# A nanobody against a Par3/HAL N-terminal domain-containing protein

The target is a Par3/HAL N-terminal domain-containing protein from Pelagomonadales.

Target sequence: MLDVVVRDKCIKVSCGAATQRVKWLGHVGIARYDDKTYQGWKQLGVPTKITKADGVELDPGAVVREVLNDGDTVYVSHSLEPQDAERQD

Starting nanobody, numbered sequentially along the chain: QVQLVESGGGLVQPGGSLRLSCAASGFTISRYVMAWFRQAPGKEREGVSWLFPKGGPTTYVDSVKDRFTISRHNANNTVYLQMNMLKPEDTAIYYCAALRKGGTPLDLRAYAYWGQGTQVTVSS

A model of the two together, with the target as the first chain:
């Protein structure tokens, strides 16, 4: 079980034997960011970067069980920004 | 009027402990991602720990994992950071912050409210 953080939401993802690639976590997290439709890519696009809490990037092609442990947290960046939540700089 | 006020900082020897408090007014902390950041002299402000809304997890940077514990007490609208086994590298000003709804926790610019900070110094 891993925690996948997308924006202000934390999505718990069950990986079984954890043979999936890290990029798969990004896609699942983005999809489930929309908890009504599970089509969060419509708002956020595709994963662009997956990191640990300190910003260290994970290889999106790496196998999950080889780079992450049960209970770990990853943070997913996305290719689109929601227009309704425009940031002030 | 929203306010975050940190307290509990101080001078402590290596290996010691401190408990930081962040008292919130003007909003309900249980509905927000609450976080602790720190800034050492000459360094950029960095995230330390995050507490996701009620029912959600706590998360930490690796350098403090198993030594620091973030928690909240909803009845008094306060977030805590218990810091154990302190090291000189933990010396910094510690800031409490509340993430804007829909914001990205690792992005400093996504935080709507910040406290003024409390100094933690770990030295012999």
């Amino acid at each position: 079980m891993l925690d996948v953080v997308v924006r202000d939401k934390c999505i718990k993802v069950s990986c079984g034997a954890a043979t999936q690639r890290v990029k798969w976590l990004g896609h699942v997290g983005i999809a489930r960011y929309d908890d009504k439709t599970y089509q969060g890519w419509k708002q956020l696009g595709v994963p662009t970067k997956i990191t640990k809490a300190d910003g260290v990037e994970l290889d999106p092609g790496a196998v999950v069980r080889e780079v992450l442990n049960d209970g770990d947290t990853v943070y997913v960046s996305h290719s689109l920004e929601p227009q309704d939540a425009e940031r002030q700089d | 009027q929203v306010q975050l006020v940190e307290s509990g900082g101080g001078l402590v020897q290596p290996g010691g402990s401190l408990r930081l408090s962040c008292a919130a007014s003007g909003f309900t902390i249980s509905r927000y991602v609450m976080a602790w950041f720190r800034q050492a002299p000459g360094k950029e402000r960095e995230g330390v720990s995050w507490l996701f809304p009620k029912g959600g997890p706590t998360t930490y940077v690796d350098s403090v994992k198993d030594r620091f514990t973030i928690s909240r007490h909803n009845a008094n609208n306060t977030v805590y950071l218990q810091m154990n086994m302190l090291k000189p590298e933990d010396t910094a000003i510690y800031y409490c912050a509340a993430l804007r709804k829909g914001g990205t926790p690792l992005d400093l610019r996504a935080y709507a409210y910040w406290g003024q900070g409390t100094q933690v110094t770990v030295s012999s």

All structures and outcomes here come from computed predictions, not from measurements.

## Side chains of CDR2 and CDR3

The first step is F52I, in the binder's CDR2, where Phe52 rests against the target's strand residues Val5 and Cys10. Given this substitution, the binder is predicted to bind far worse. Ile52 reaches only Cys10, and the framework loses its salt bridges to the target's Lys52 and Asp72. A shorter, branched side chain probably cannot fill the ring's place, letting the whole nanobody shift. The starting design remains the template, the best design so far, on which the next substitution is made.

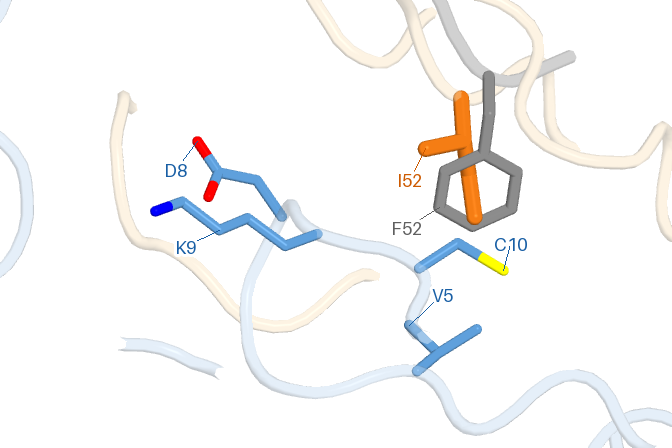
F52I beside target Val5, Asp8, Lys9 and Cys10, with the old side chain gray, the new one orange and the target's residues blue. Each close-up shows one of several predicted models, with close polar atoms joined by dashes; only those that persist from model to model count as bonds in the text.

R100F replaces a CDR3 arginine that has no lasting contact with the target. In this variant, predicted recognition is much poorer than in the template. No reliable binding arrangement emerges, and the contacts do not explain why. Arg100 may help maintain the loop's shape.

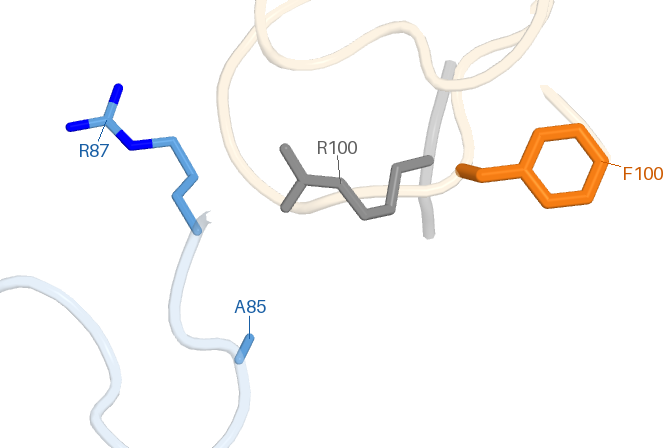
R100F laid onto the earlier design's pose, near target Ala85 and Arg87.

T104N changes a CDR3 threonine that only grazes the target's Arg7. As I read the prediction, this is a gain for binding, and the variant becomes the template. Asn104 has no persistent partner on the target, so any benefit is presumably indirect, perhaps because asparagine accommodates turns more readily than threonine.

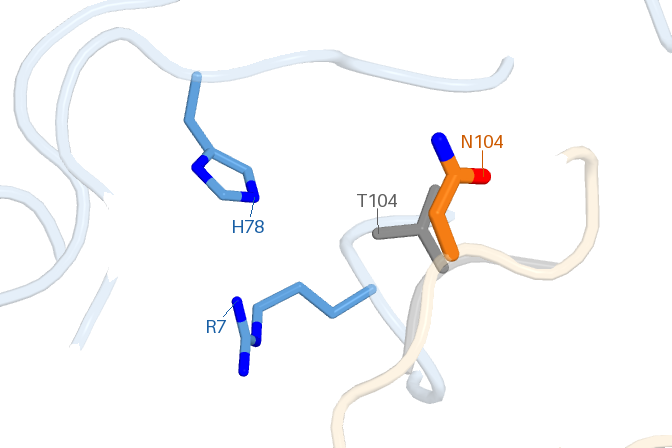
T104N with target Arg7 and His78.

The next step, F52M, returns to the binder's Phe52, which in this template touches the target's Val5, Asp8, Lys9 and Cys10. The methionine form is expected to grip less tightly. Met52 keeps only Val5, suggesting that a flexible hydrophobic chain covers this patch less well than a flat ring.

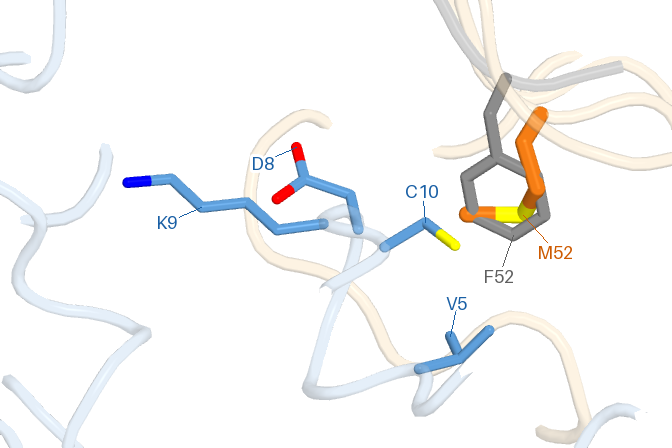
F52M with target Val5, Asp8, Lys9 and Cys10.

T59Y alters a CDR2 threonine that lies against the target's Thr73 and hydrogen-bonds to Tyr75. With tyrosine here, the binder is expected to bind far worse. The complex can no longer be modelled with confidence. Both side chains carry a hydroxyl, but tyrosine holds it much farther out, probably forfeiting the hydrogen bond and crowding the target's strand.

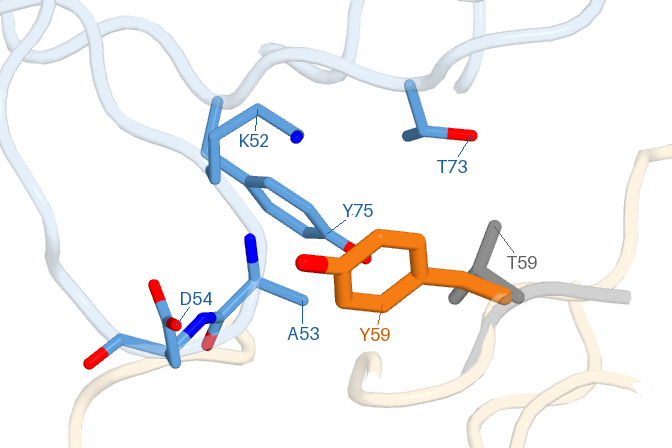
T59Y laid onto the earlier design's pose, near target Ala53, Thr73 and Tyr75.

## Along the CDR3 loop

P105G removes a proline ring that sits against the target's Val5 and Tyr75. Modelled recognition in this variant falls far below the template's. Gly105 merely brushes the target's Arg7, and the neighbouring binder residue, Leu106, loses hold of target Ala53. Proline likely supplies both a nonpolar surface and the stiffness that positions its neighbour.

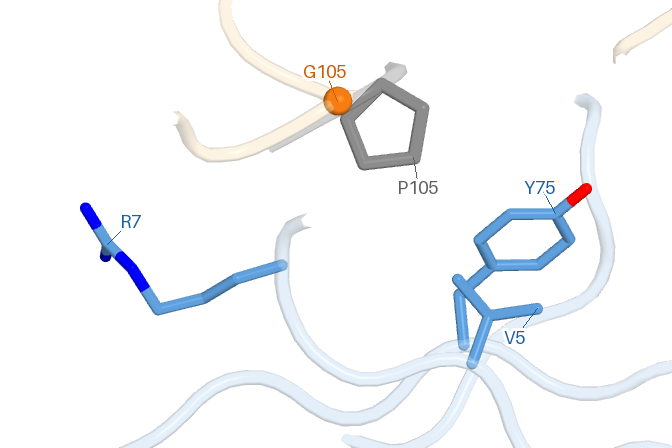
P105G with target Val5, Arg7 and Tyr75.

L106G takes away the side chain of that leucine, which in the template nestles against the target's Ala53 and Tyr75. I read the prediction as a large loss for binding. The variant finds no dependable placement on the target, plausibly because glycine leaves this hydrophobic patch uncovered.

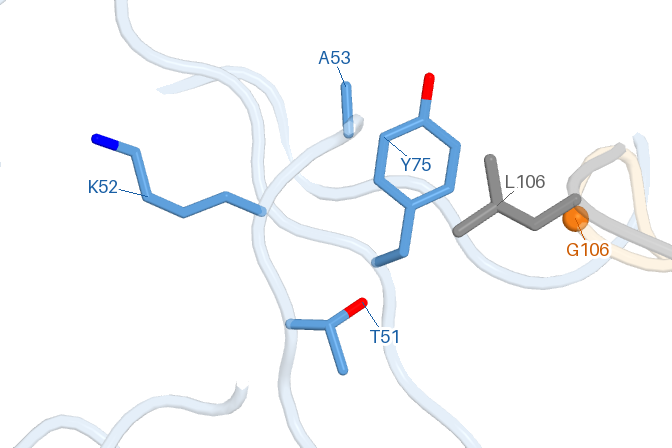
L106G with target Thr51, Lys52, Ala53 and Tyr75.

L106K offers the same Ala53 and Tyr75 patch a long side chain with a charged tip. This form is predicted to hold the target far less tightly. Again the placement is uncertain. Length alone seems insufficient, and burying a charge against nonpolar groups is generally costly.

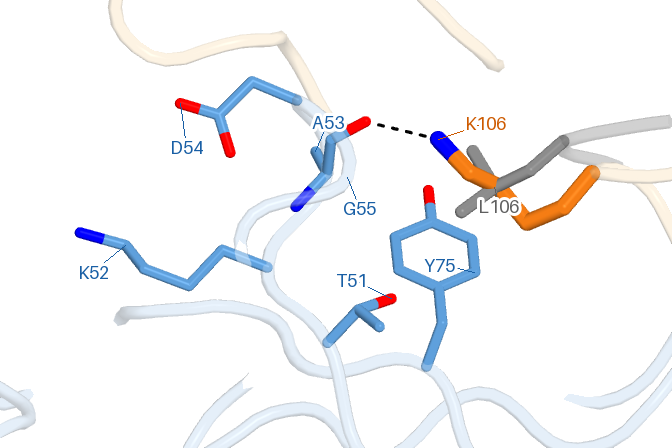
L106K with target Lys52, Ala53, Asp54 and Tyr75.

K101L exchanges a CDR3 lysine that makes only glancing contact with the target's Asp8. If the binder is given leucine here, it is expected to bind about as well as before. Leu101 also just skims Asp8, so the lysine's positive charge apparently contributes little, despite the nearby acid. The template keeps Lys101.

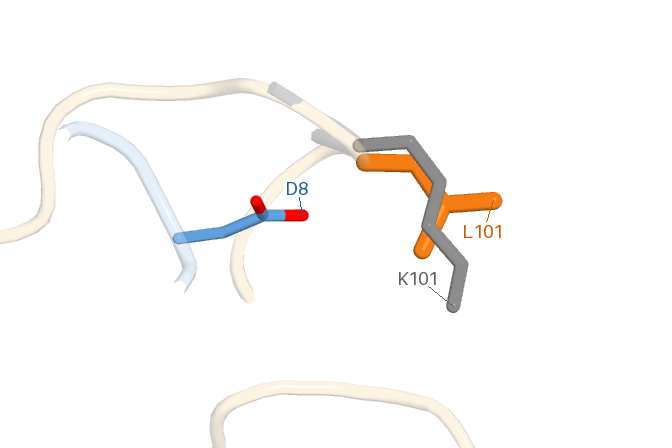
K101L with target Asp8.

G102Y adds a side chain where the binder's backbone hydrogen-bonds to the target's loop residues Arg7 and Asp8. In this variant, predicted recognition improves over the template, and the substitution is carried forward. Tyr102 retains those bonds and also leans on the target's Arg7 and Asp84. The likely benefit is extra contact surface gained without disturbing the backbone.

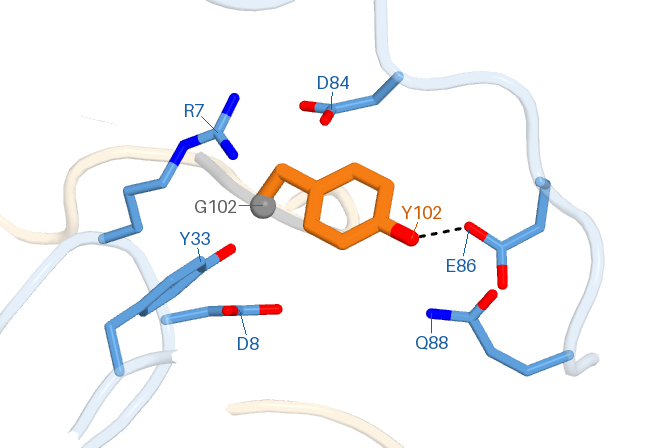
G102Y with target Arg7, Asp8, Tyr33 and Asp84.

L106V shortens the binder's leucine at target Ala53 and Tyr75 while keeping it hydrophobic. To my eye, the computed result is a heavy loss for binding. Val106 still meets both partners, although the binder's Phe52 slips off target Lys9. These contacts hardly explain so large a drop. Taken with glycine and lysine, valine suggests that the site needs leucine's reach and shape as well as its nonpolar character.

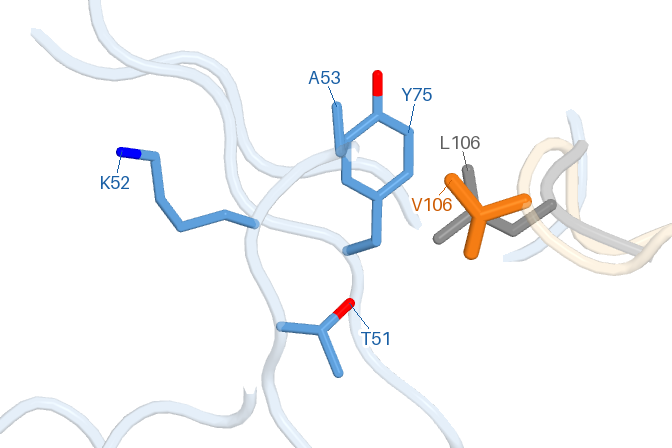
L106V with target Thr51, Lys52, Ala53 and Tyr75.

## CDR2 and the strand bearing Cys10

P57S replaces a CDR2 proline that contacts the target's Asp3 and Cys10. The serine form is predicted to grip more tightly and becomes the template. Ser57 touches only Cys10, but the binder's Lys54 now forms a salt bridge with target Asp35. Releasing proline's backbone constraint may let the loop bring those charges together.

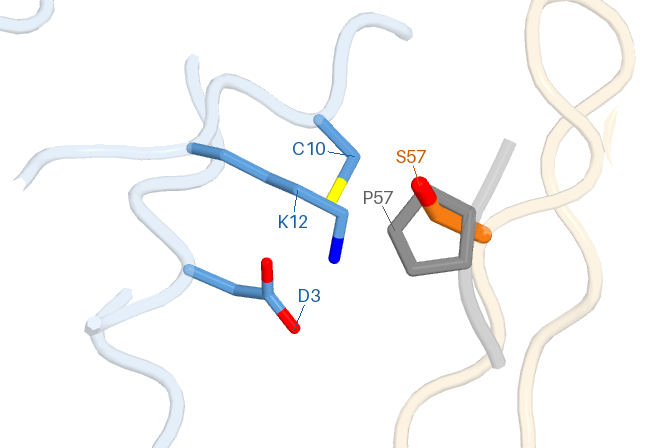
P57S with target Asp3, Cys10 and Lys12.

S57L puts a larger, nonpolar residue in place of that serine beside target Cys10. With this substitution, the binder is expected to bind much as the template does, so serine stays. Leu57 reaches the target's Lys12 as well as Cys10, a reminder that an added contact need not bring an advantage.

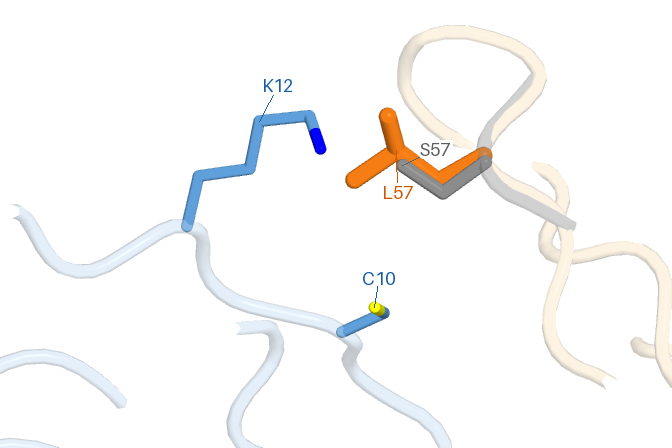
S57L with target Cys10 and Lys12.

F52V places a small branched side chain where the binder's ring spans target Val5, Asp8, Lys9 and Cys10. Computed recognition is far poorer than in the template. No trustworthy complex results. As with isoleucine and methionine, hydrophobicity without the broad ring appears inadequate.

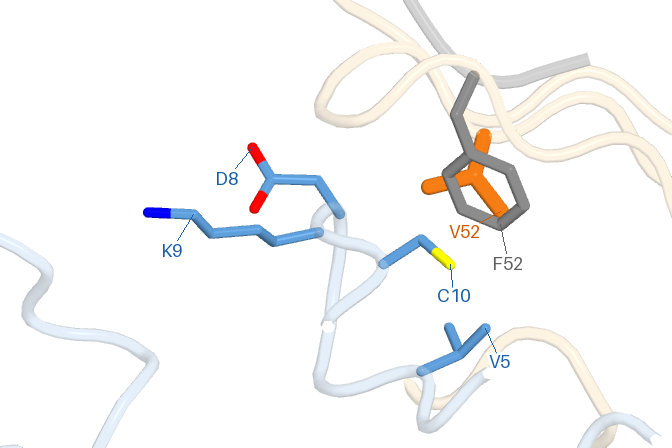
F52V with target Val5, Asp8, Lys9 and Cys10.

S57M swaps the binder's serine at target Cys10 for a long, flexible side chain. The way I see the prediction, this is a non-event for binding, and the template is unchanged. Met57, like leucine, touches the target's Cys10 and Lys12. Since serine, leucine and methionine fare alike, the earlier gain probably owes more to removing proline than to adding serine.

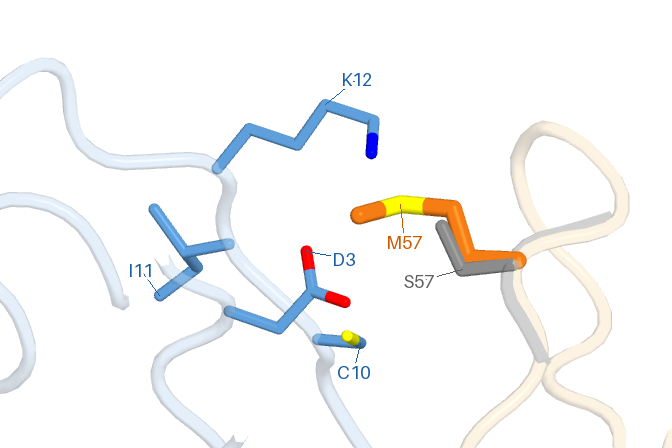
S57M with target Asp3, Cys10, Ile11 and Lys12.

## Around the target's Asp8

V33H changes a CDR1 valine that sits against the target's Asp8. The histidine form is modelled as gripping much less tightly. His33 makes only marginal contact with Asp8. Histidine can pair with an aspartate, but here its larger polar ring may not fit the space that valine occupies.

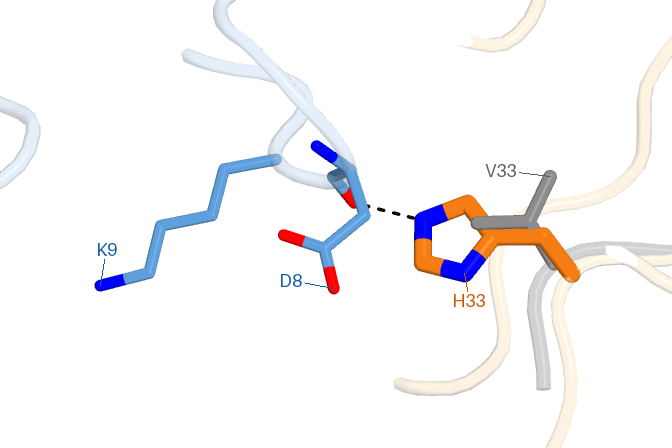
V33H with target Asp8 and Lys9.

L99N puts a polar amide in place of a CDR3 leucine that also flanks target Asp8. Given asparagine, the binder is predicted to bind worse. Asn99 hydrogen-bonds to the target's Arg87, which the binder's Arg100 now touches too, but binder residues Tyr102 and Gly103 lose their backbone hydrogen bonds to Asp8. The loop seems to trade its hold on Asp8 for less useful contacts.

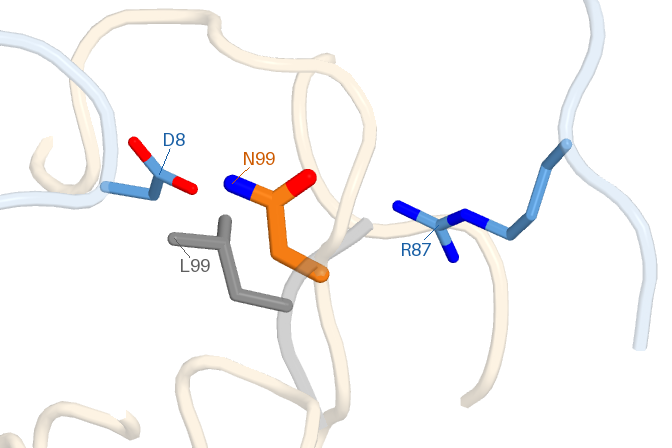
L99N with target Asp8 and Arg87.

F52G strips away the binder side chain that covers target Val5, Asp8, Lys9 and Cys10. In this variant, expected recognition is far weaker than in the template. The nanobody has no well-defined position on the target, consistent with the ring helping to seat it.

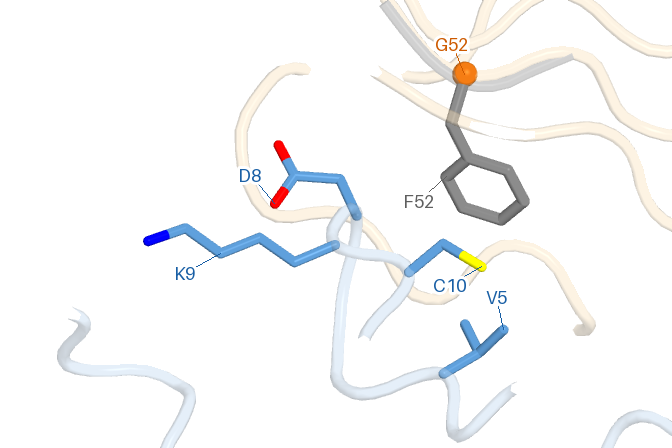
F52G laid onto the earlier design's pose, near target Val5, Asp8, Lys9 and Cys10.

## The interface as a whole

The best design carries T104N, G102Y and P57S. It is predicted to bind far better than the starting nanobody, and its interface is modelled with confidence.

Final sequence: QVQLVESGGGLVQPGGSLRLSCAASGFTISRYVMAWFRQAPGKEREGVSWLFPKGGSTTYVDSVKDRFTISRHNANNTVYLQMNMLKPEDTAIYYCAALRKYGNPLDLRAYAYWGQGTQVTVSS

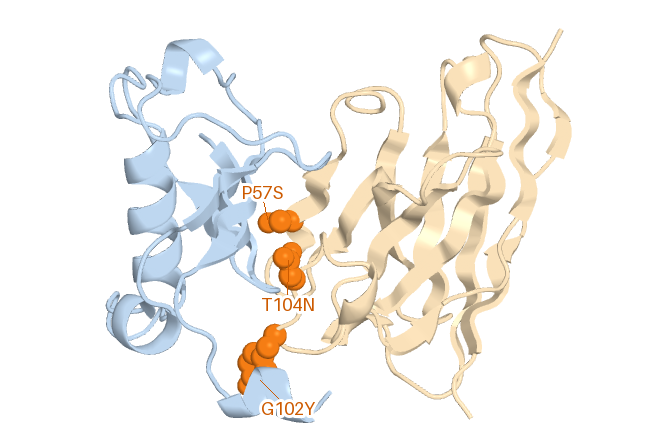
The final complex, with the target pale blue, the binder pale orange and the side chains that differ from the start as orange spheres.

Against this target's strands and adjoining loops, the predictions favor closely fitting side chains. Binder position 52 calls for phenylalanine's ring over target Val5 and Asp8 through Cys10. Around target Tyr75, the preferred binder residues are a small hydrogen-bonding Thr59, a rigid Pro105 and a nonpolar Leu106 that also covers target Ala53.

At the target's Asp8, they favor nonpolar Val33 and Leu99 on the binder, with hydrogen bonds supplied by the backbone of Tyr102 and Gly103. In the final model the tyrosine also rests on target Arg7 and Ala85. The binder's Lys54, Asp62 and Lys65 form salt bridges with target Asp35, Lys52 and Asp72, respectively, while its Trp50 and Val61 meet target Ala53, though no step tests these positions directly.

Loop shape appears to matter too: the predictions favor asparagine over threonine at binder position 104, and serine, leucine or methionine over proline at 57, while 101 accepts lysine or leucine. They argue against losing the ring at 52 or 105, shortening or charging Leu106, putting a bulky ring at 59, making 33 or 99 polar, and assuming that Arg100 is free to change because it lacks a lasting contact.